The target is a superoxide dismutase.

Target sequence: MPFRREPEGELLAAIKSDFSSLDNMKNLLSTAAVGVQGSGWAWLGFNPVSKRLHIAACPNQDPLQATTGLIPLFGIDVWEHAYYLQYKNVRPDYVKAIWKVANWKDIGERYAKAKSS

Starting nanobody, numbered sequentially along the chain: EVQLVESGGGVVQPGGSLRLSCAASGFTFSRSIMYWYRQAAGIERELIASISTGGTTTYVDSVKGRFTISRDNSENTMYLQMNSLRAEDTGLYYCAAFDRDGPVFQFYWGQGTLVTVSS

Co-folded model of the target and the binder:
Amino acid sequence: MPFRREPEGELLAAIKSDFSSLDNMKNLLSTAAVGVQGSGWAWLGFNPVSKRLHIAACPNQDPLQATTGLIPLFGIDVWEHAYYLQYKNVRPDYVKAIWKVANWKDIGERYAKAKSS
Amino acid sequence: EVQLVESGGGVVQPGGSLRLSCAASGFTFSRSIMYWYRQAAGIERELIASISTGGTTTYVDSVKGRFTISRDNSENTMYLQMNSLRAEDTGLYYCAAFDRDGPVFQFYWGQGTLVTVSS
Repeated sequence: MPFRREPEGELLAAIKSDFSSLDNMKNLLSTAAVGVQGSGWAWLGFNPVSKRLHIAACPNQDPLQATTGLIPLFGIDVWEHAYYLQYKNVRPDYVKAIWKVANWKDIGERYAKAKSS
Repeated sequence: EVQLVESGGGVVQPGGSLRLSCAASGFTFSRSIMYWYRQAAGIERELIASISTGGTTTYVDSVKGRFTISRDNSENTMYLQMNSLRAEDTGLYYCAAFDRDGPVFQFYWGQGTLVTVSS
């Protein structure tokens, strides 16, 4: 099982710059994921033109980069959980669990690669 | 140009009341989730209240029963009624908006208004 830790370095600095704090970014992305109508994804993405982080929602399996121009860094898949929307606690509980298993090392590497291109 | 302009901050004694306003422009206010954050000296901003597009509100425990968030979509304005103020409520109060009008969501900050609760 991969080691879990918080973001660090340039990714953390970018999160603080664009969202004020890690907790705020997590809250906003979680809100986006809980609010997806039906099936889809909520994404943390990188805009290679503006060099900023953004949150976006994509319906169904629409690809983030082709749809929005954002390079995907981390996504919350709500596709398989669409049937739980009438029980708010099911989707919010799922989203909370996703944060516990987020691979911040991988996300940071994706950010560094996206930023250098 | 997006603007969030807070007003209504000031100096008040413990137990007093203040009403903060946030005037919004440059984005679709009615389709945005609106927030109040506060920042005490030396700590990160904390979310204290939110109000959804449909008017559903949330509060952190430390302000429940004392603070009331509301919105007026016809005036593009959000409010925070703060009652029974305590010294611990001192800080900068920021309006924020999560604009979900489109596939890429935008998060905006206001400049903040200072609330000082002192005896």

All structures and changes in binding described here are computed predictions, and none has been checked by measurement.

The first mutant changes the nanobody's CDR3 loop with Pro103 to Leu, Val104 to Ile and Phe105 to Tyr, and predicted affinity increases. Leu103 keeps the backbone hydrogen bond to target Ala57 and adds packing against target Thr68. Ile104 lies against target His54, Thr68 and Leu70, as valine did. Tyr105 retains the contacts with target Ala32, Ile55 and Ala57, including a backbone hydrogen bond to Ile55. The added nonpolar contact may help, but no replacement can be credited alone. This mutant becomes the current lead.

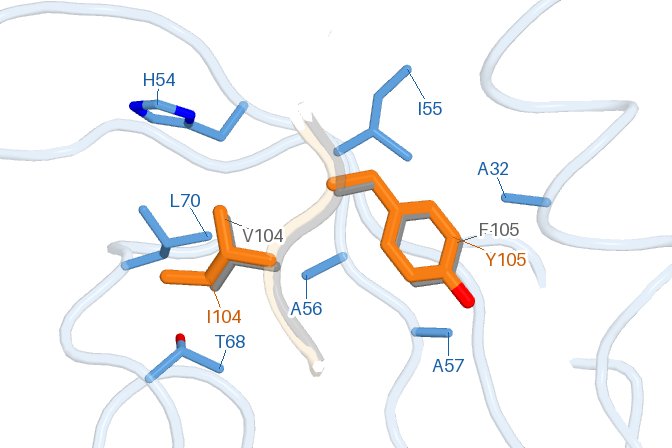
Phe105 to Tyr and Val104 to Ile near target Ala32, His54, Ile55 and Leu70, with old side chains gray, new ones orange and target residues blue. These views use one predicted model apiece and draw its polar contacts as dashes; the discussion ignores those that don't recur across predictions.

Changing Phe98 to Tyr in CDR3 is predicted to be very damaging. Phenylalanine rests against target Leu28 and Ile55, whereas the mutant has no reliable bound structure. The only addition is a hydroxyl, which is probably hard to accommodate among these nonpolar side chains. Phe98 stays.

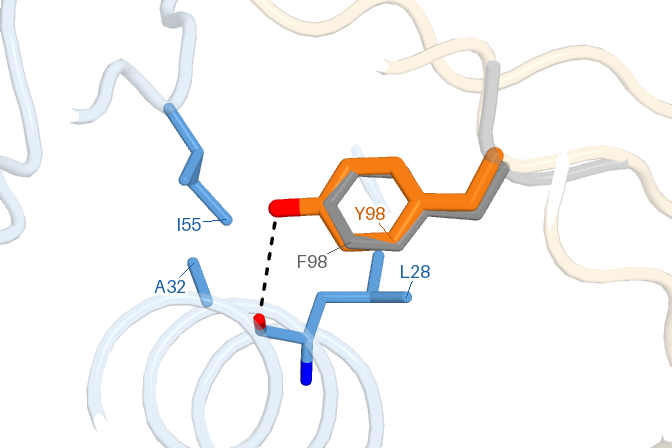
Phe98 to Tyr beside target Leu28, Ala32 and Ile55.

A mutant combining Ile33 to Gln in CDR1 with Ile104 to Gly and Gln106 to Ser in CDR3 underperforms badly in silico. It cannot be placed on the target with confidence. In the current lead, Ile33 and Gln106 only graze target Thr31 and His54, respectively, while Ile104 covers target His54, Thr68 and Leu70. Glycine removes that side chain and loosens the backbone, a plausible cause that is not tested separately.

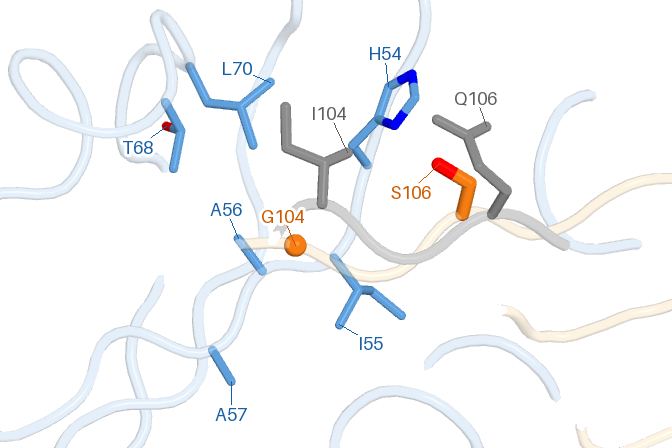
Ile104 to Gly and Gln106 to Ser, with target His54, Thr68 and Leu70.

Tyr105 to Val is computed to be strongly unfavorable. Tyrosine spans target Ala32, Ile55 and Ala57, and with valine no dependable complex emerges. A short, branched side chain probably cannot cover the same surface, even though its backbone could in principle still bond to target Ile55.

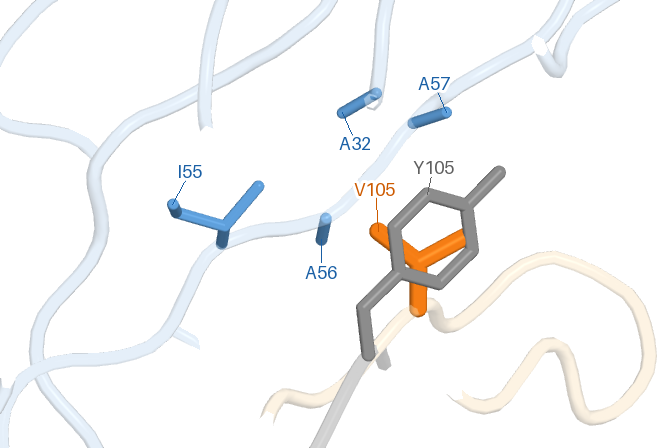
Tyr105 to Val next to target Ala32, Ile55 and Ala57.

Arg100 to Lys, in CDR3, is predicted to be helpful. Arginine brushes target Thr31 and Gly35, while lysine keeps the positive charge and lightly touches target Ala57. Meanwhile, binder Tyr105 loses its packing against that alanine. These contacts do not explain the gain. Lys100 is carried forward in the current lead.

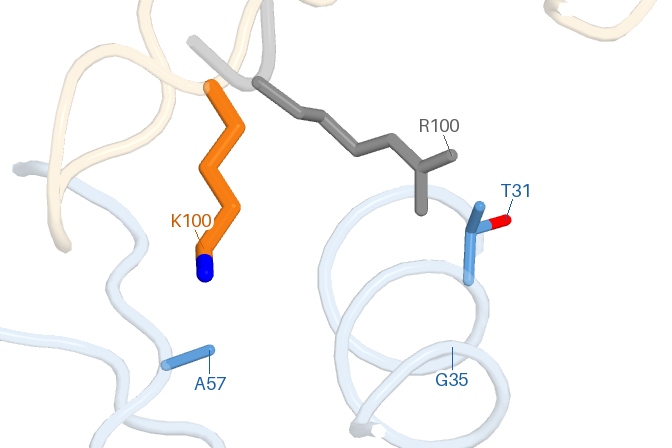
Arg100 to Lys, with target Thr31, Gly35 and Ala57.

Reverting Lys100 to Arg, Leu103 to Pro and Tyr105 to Phe makes predicted affinity decrease sharply. Arg100 again skims target Thr31 and Gly35, and Phe105 regains packing against target Ala57. Pro103, however, loses both the backbone bond to target Ala57 and the close contact with target Thr68. That loss may matter, although proline made the same bond in the starting design and so does not rule it out. The reversions are dropped.

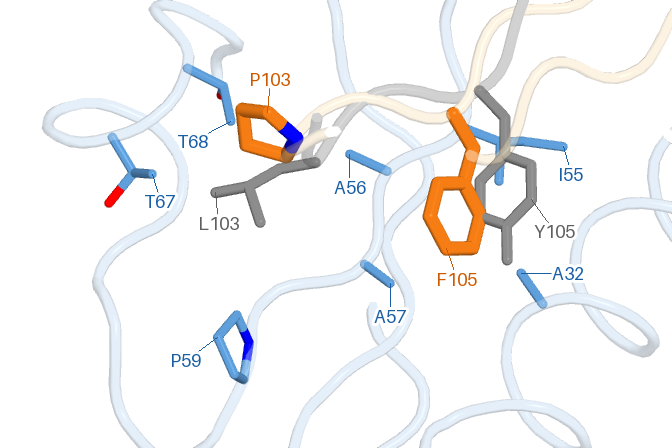
Tyr105 to Phe and Leu103 to Pro near target Ile55, Ala57 and Thr68.

With Phe107 to Leu in CDR3, the mutant outperforms the current lead in silico. Phenylalanine contacts target Leu28, and leucine holds that contact while also reaching target Phe19. The flexible aliphatic side chain seems to fit between these helical residues better than a flat ring. Leu107 joins the current lead.

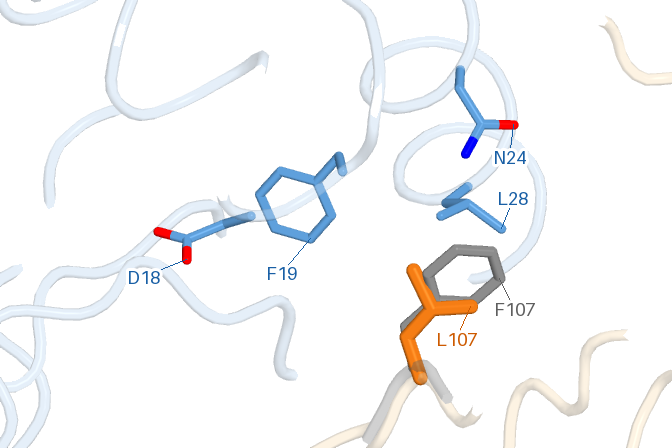
Phe107 to Leu beside target Phe19, Asn24 and Leu28.

Together, Phe98 to Tyr, Ile104 to Trp and Tyr105 to His are predicted to be very harmful. The original residues cover much of the hydrophobic site, including target Leu28, Ala32, Ile55 and Leu70, and the mutant gives no trustworthy binding arrangement. Tyr98 was already damaging alone, so little can be concluded about the bulky tryptophan or the more polar histidine.

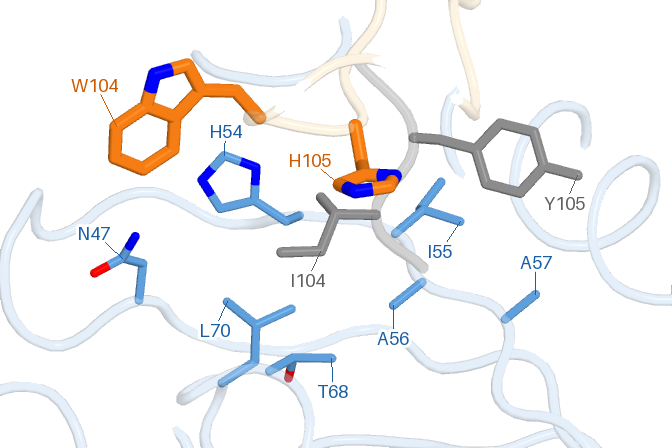
Ile104 to Trp and Tyr105 to His, overlaid on the current lead's pose, near target His54, Ile55 and Leu70.

The combination of Lys100 to Tyr, Leu103 to Thr and Leu107 to Ile is computed to be highly unfavorable. Tyr100 gains packing against target Ala57. Thr103 keeps its backbone bond to that residue but loses the packing with target Thr68, and Ile107 holds target Leu28 but loses Phe19. Threonine and isoleucine branch closer to the backbone than leucine, which may limit their reach, though the individual effects are unresolved.

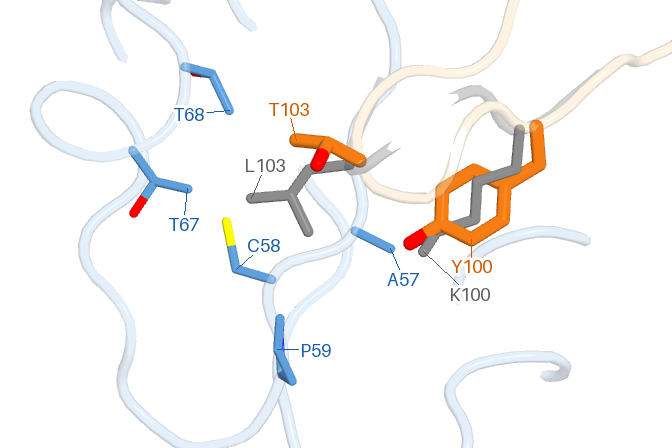
Leu103 to Thr and Lys100 to Tyr, with target Ala57, Pro59 and Thr68.

On changing Phe98 to Leu, predicted affinity decreases steeply. Leucine still meets target Leu28 but no longer Ile55. Elsewhere, binder Ile33 and Tyr35 settle against target Thr31 and binder Leu47 against target Asn27, while framework Trp109 leaves target Ser20. The smaller side chain appears to let the nanobody shift, and the new contacts do not compensate.

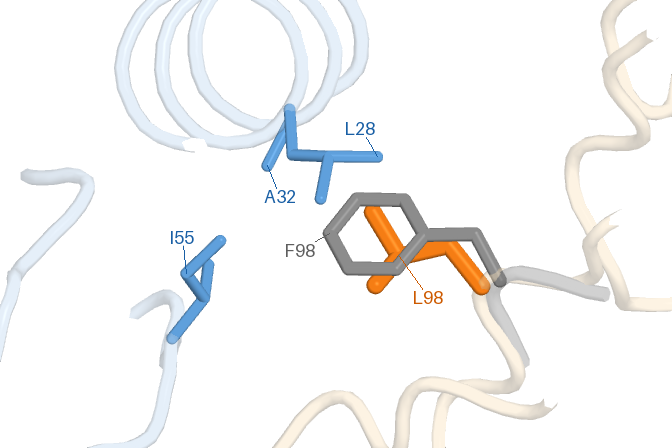
Phe98 to Leu among target Leu28, Ala32 and Ile55.

Lys100 to Glu is predicted to be severely damaging. Lysine makes only a glancing contact with target Ala57, yet the mutant has no convincing bound model. Reversing the charge may disturb the loop or its electrostatic fit to the target, but the contacts offer no direct explanation.

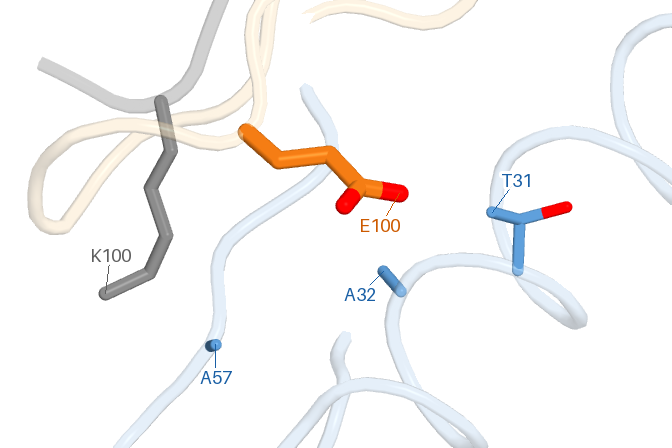
Lys100 to Glu near target Thr31, Ala32 and Ala57.

The mutant with Phe98 to Trp, Ile104 to Pro and Leu107 to Phe greatly underperforms in silico. Its position on the target is uncertain. Tryptophan may crowd target Leu28 and Ile55, proline may distort the stretch that bonds to the target strand, and phenylalanine previously lacked leucine's contact with target Phe19. Any of these could contribute.

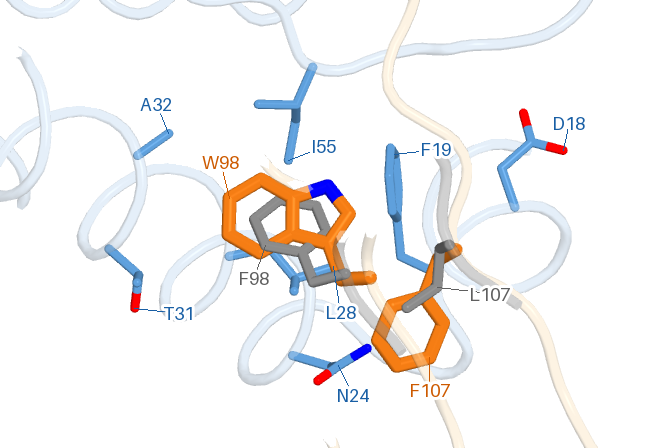
Phe98 to Trp and Leu107 to Phe, with target Phe19, Leu28 and Ile55.

Ser52 to Asn in CDR2, with Asp101 to Arg and Leu107 to Phe in CDR3, is computed to be unfavorable. Positions 52 and 101 make no lasting target contact before or after. Phe107 keeps target Leu28 but gives up Phe19, consistent with the earlier preference for leucine, although indirect effects of the other replacements remain possible.

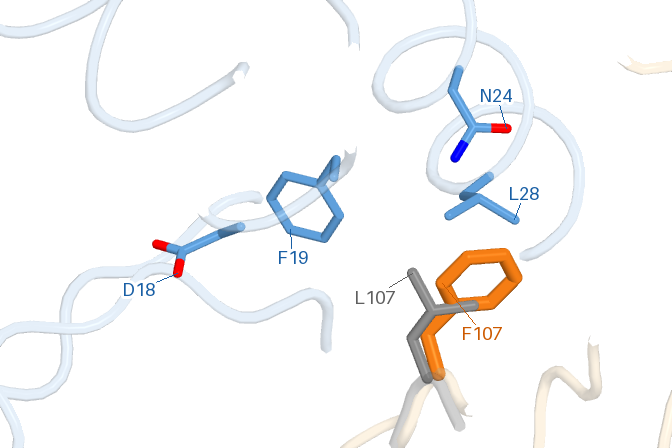
Leu107 to Phe next to target Phe19, Asn24 and Leu28.

Changing Leu103 to Lys is predicted to be strongly harmful. Leucine presses against target Thr68 and bonds through its backbone to target Ala57. Lysine loses that bond and only grazes target Thr67 and Thr68. Its charged tip probably prefers solvent, which could draw this part of the loop off the strand.

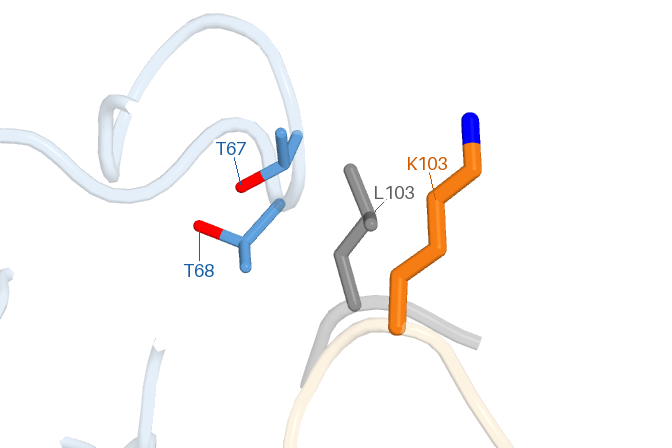
Leu103 to Lys near target Thr67 and Thr68, with the old binder superposed on the new pose.

Phe98 to Met underperforms by a wide margin in silico. Methionine reaches target Leu28 and Ile55 just as phenylalanine does, so touching those residues is not sufficient. Binder Ile33 now contacts target Ala32, binder Tyr35 packs against and hydrogen-bonds to target Thr31, and binder Trp109 loses target Ser20. This rearrangement suggests that the rigid phenyl ring helps set how the nanobody sits.

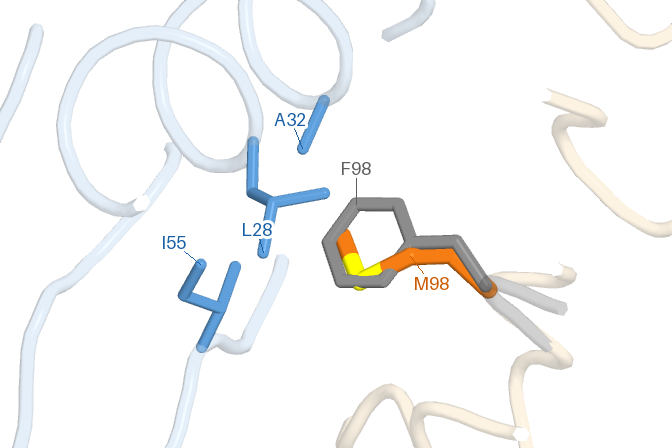
Phe98 to Met beside target Leu28, Ala32 and Ile55.

With Arg31 to Thr in CDR1, Thr56 to Ile in CDR2 and Phe98 to Leu, predicted affinity decreases greatly. Binder position 31 has no stable contact in either form, while Ile56 gains one with target Lys88. Leu98 again loses target Ile55, and binder Ile33 and Tyr35 engage target Thr31. Binder Leu107 and Trp109 lose target Phe19 and Ser20, respectively. The resemblance to Leu98 alone suggests that the other replacements fail to rescue it.

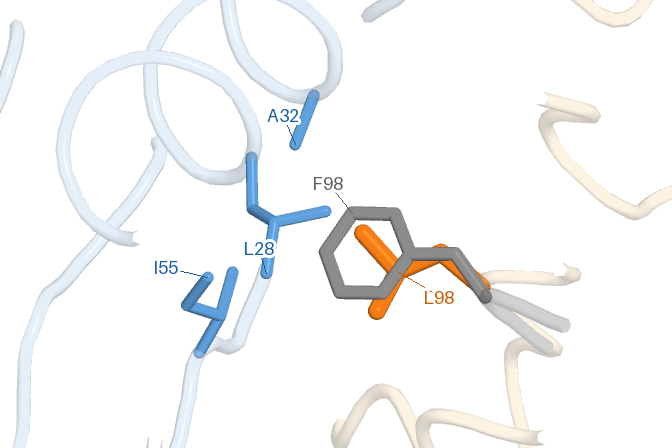
Phe98 to Leu, shown with target Leu28, Ala32 and Ile55.

The best design overall is the current lead, carrying Arg100 to Lys, Pro103 to Leu, Val104 to Ile, Phe105 to Tyr and Phe107 to Leu. It far outperforms the starting nanobody in silico, and its interface is modelled with moderate confidence.

Final sequence: EVQLVESGGGVVQPGGSLRLSCAASGFTFSRSIMYWYRQAAGIERELIASISTGGTTTYVDSVKGRFTISRDNSENTMYLQMNSLRAEDTGLYYCAAFDKDGLIYQLYWGQGTLVTVSS

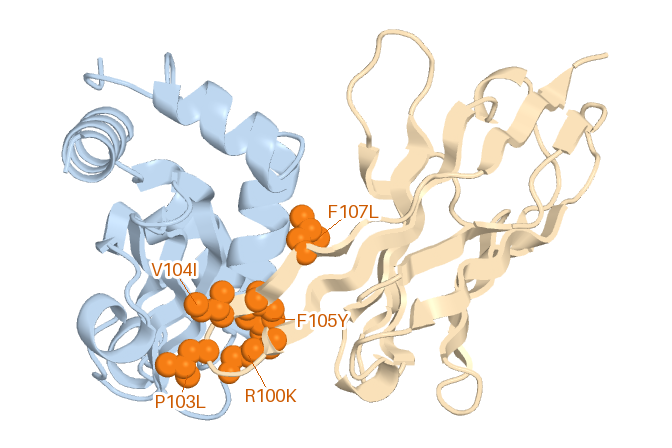
The whole final complex, with the target pale blue, the binder pale orange and side chains that differ from the start as orange spheres.

The predictions favor a CDR3 that lays hydrophobic side chains across the target's helices and neighboring strand, with backbone hydrogen bonds from binder positions 103 and 105 to target Ala57 and Ile55. They prefer phenylalanine at 98 against target Leu28 and Ile55, leucine at 103 against target Thr68, and leucine at 107 against target Phe19 and Leu28. A branched nonpolar residue suits position 104, over target His54, Thr68 and Leu70, and an aromatic ring suits 105, over target Ala32 and Ile55. At 100, lysine is favored despite its marginal contact.

Around this core, binder Tyr35 meets target Leu28, binder Tyr37 hydrogen-bonds to target Asn24, binder Glu44 forms a salt bridge with target Lys16, and binder Trp109 rests on target Ser20, though none of these is tested by replacement. The predictions argue against tyrosine, leucine or methionine at 98, glutamate at 100, lysine at 103 and valine at 105. Glycine, proline and tryptophan at 104 also look risky, but that evidence comes only from mutants with several replacements.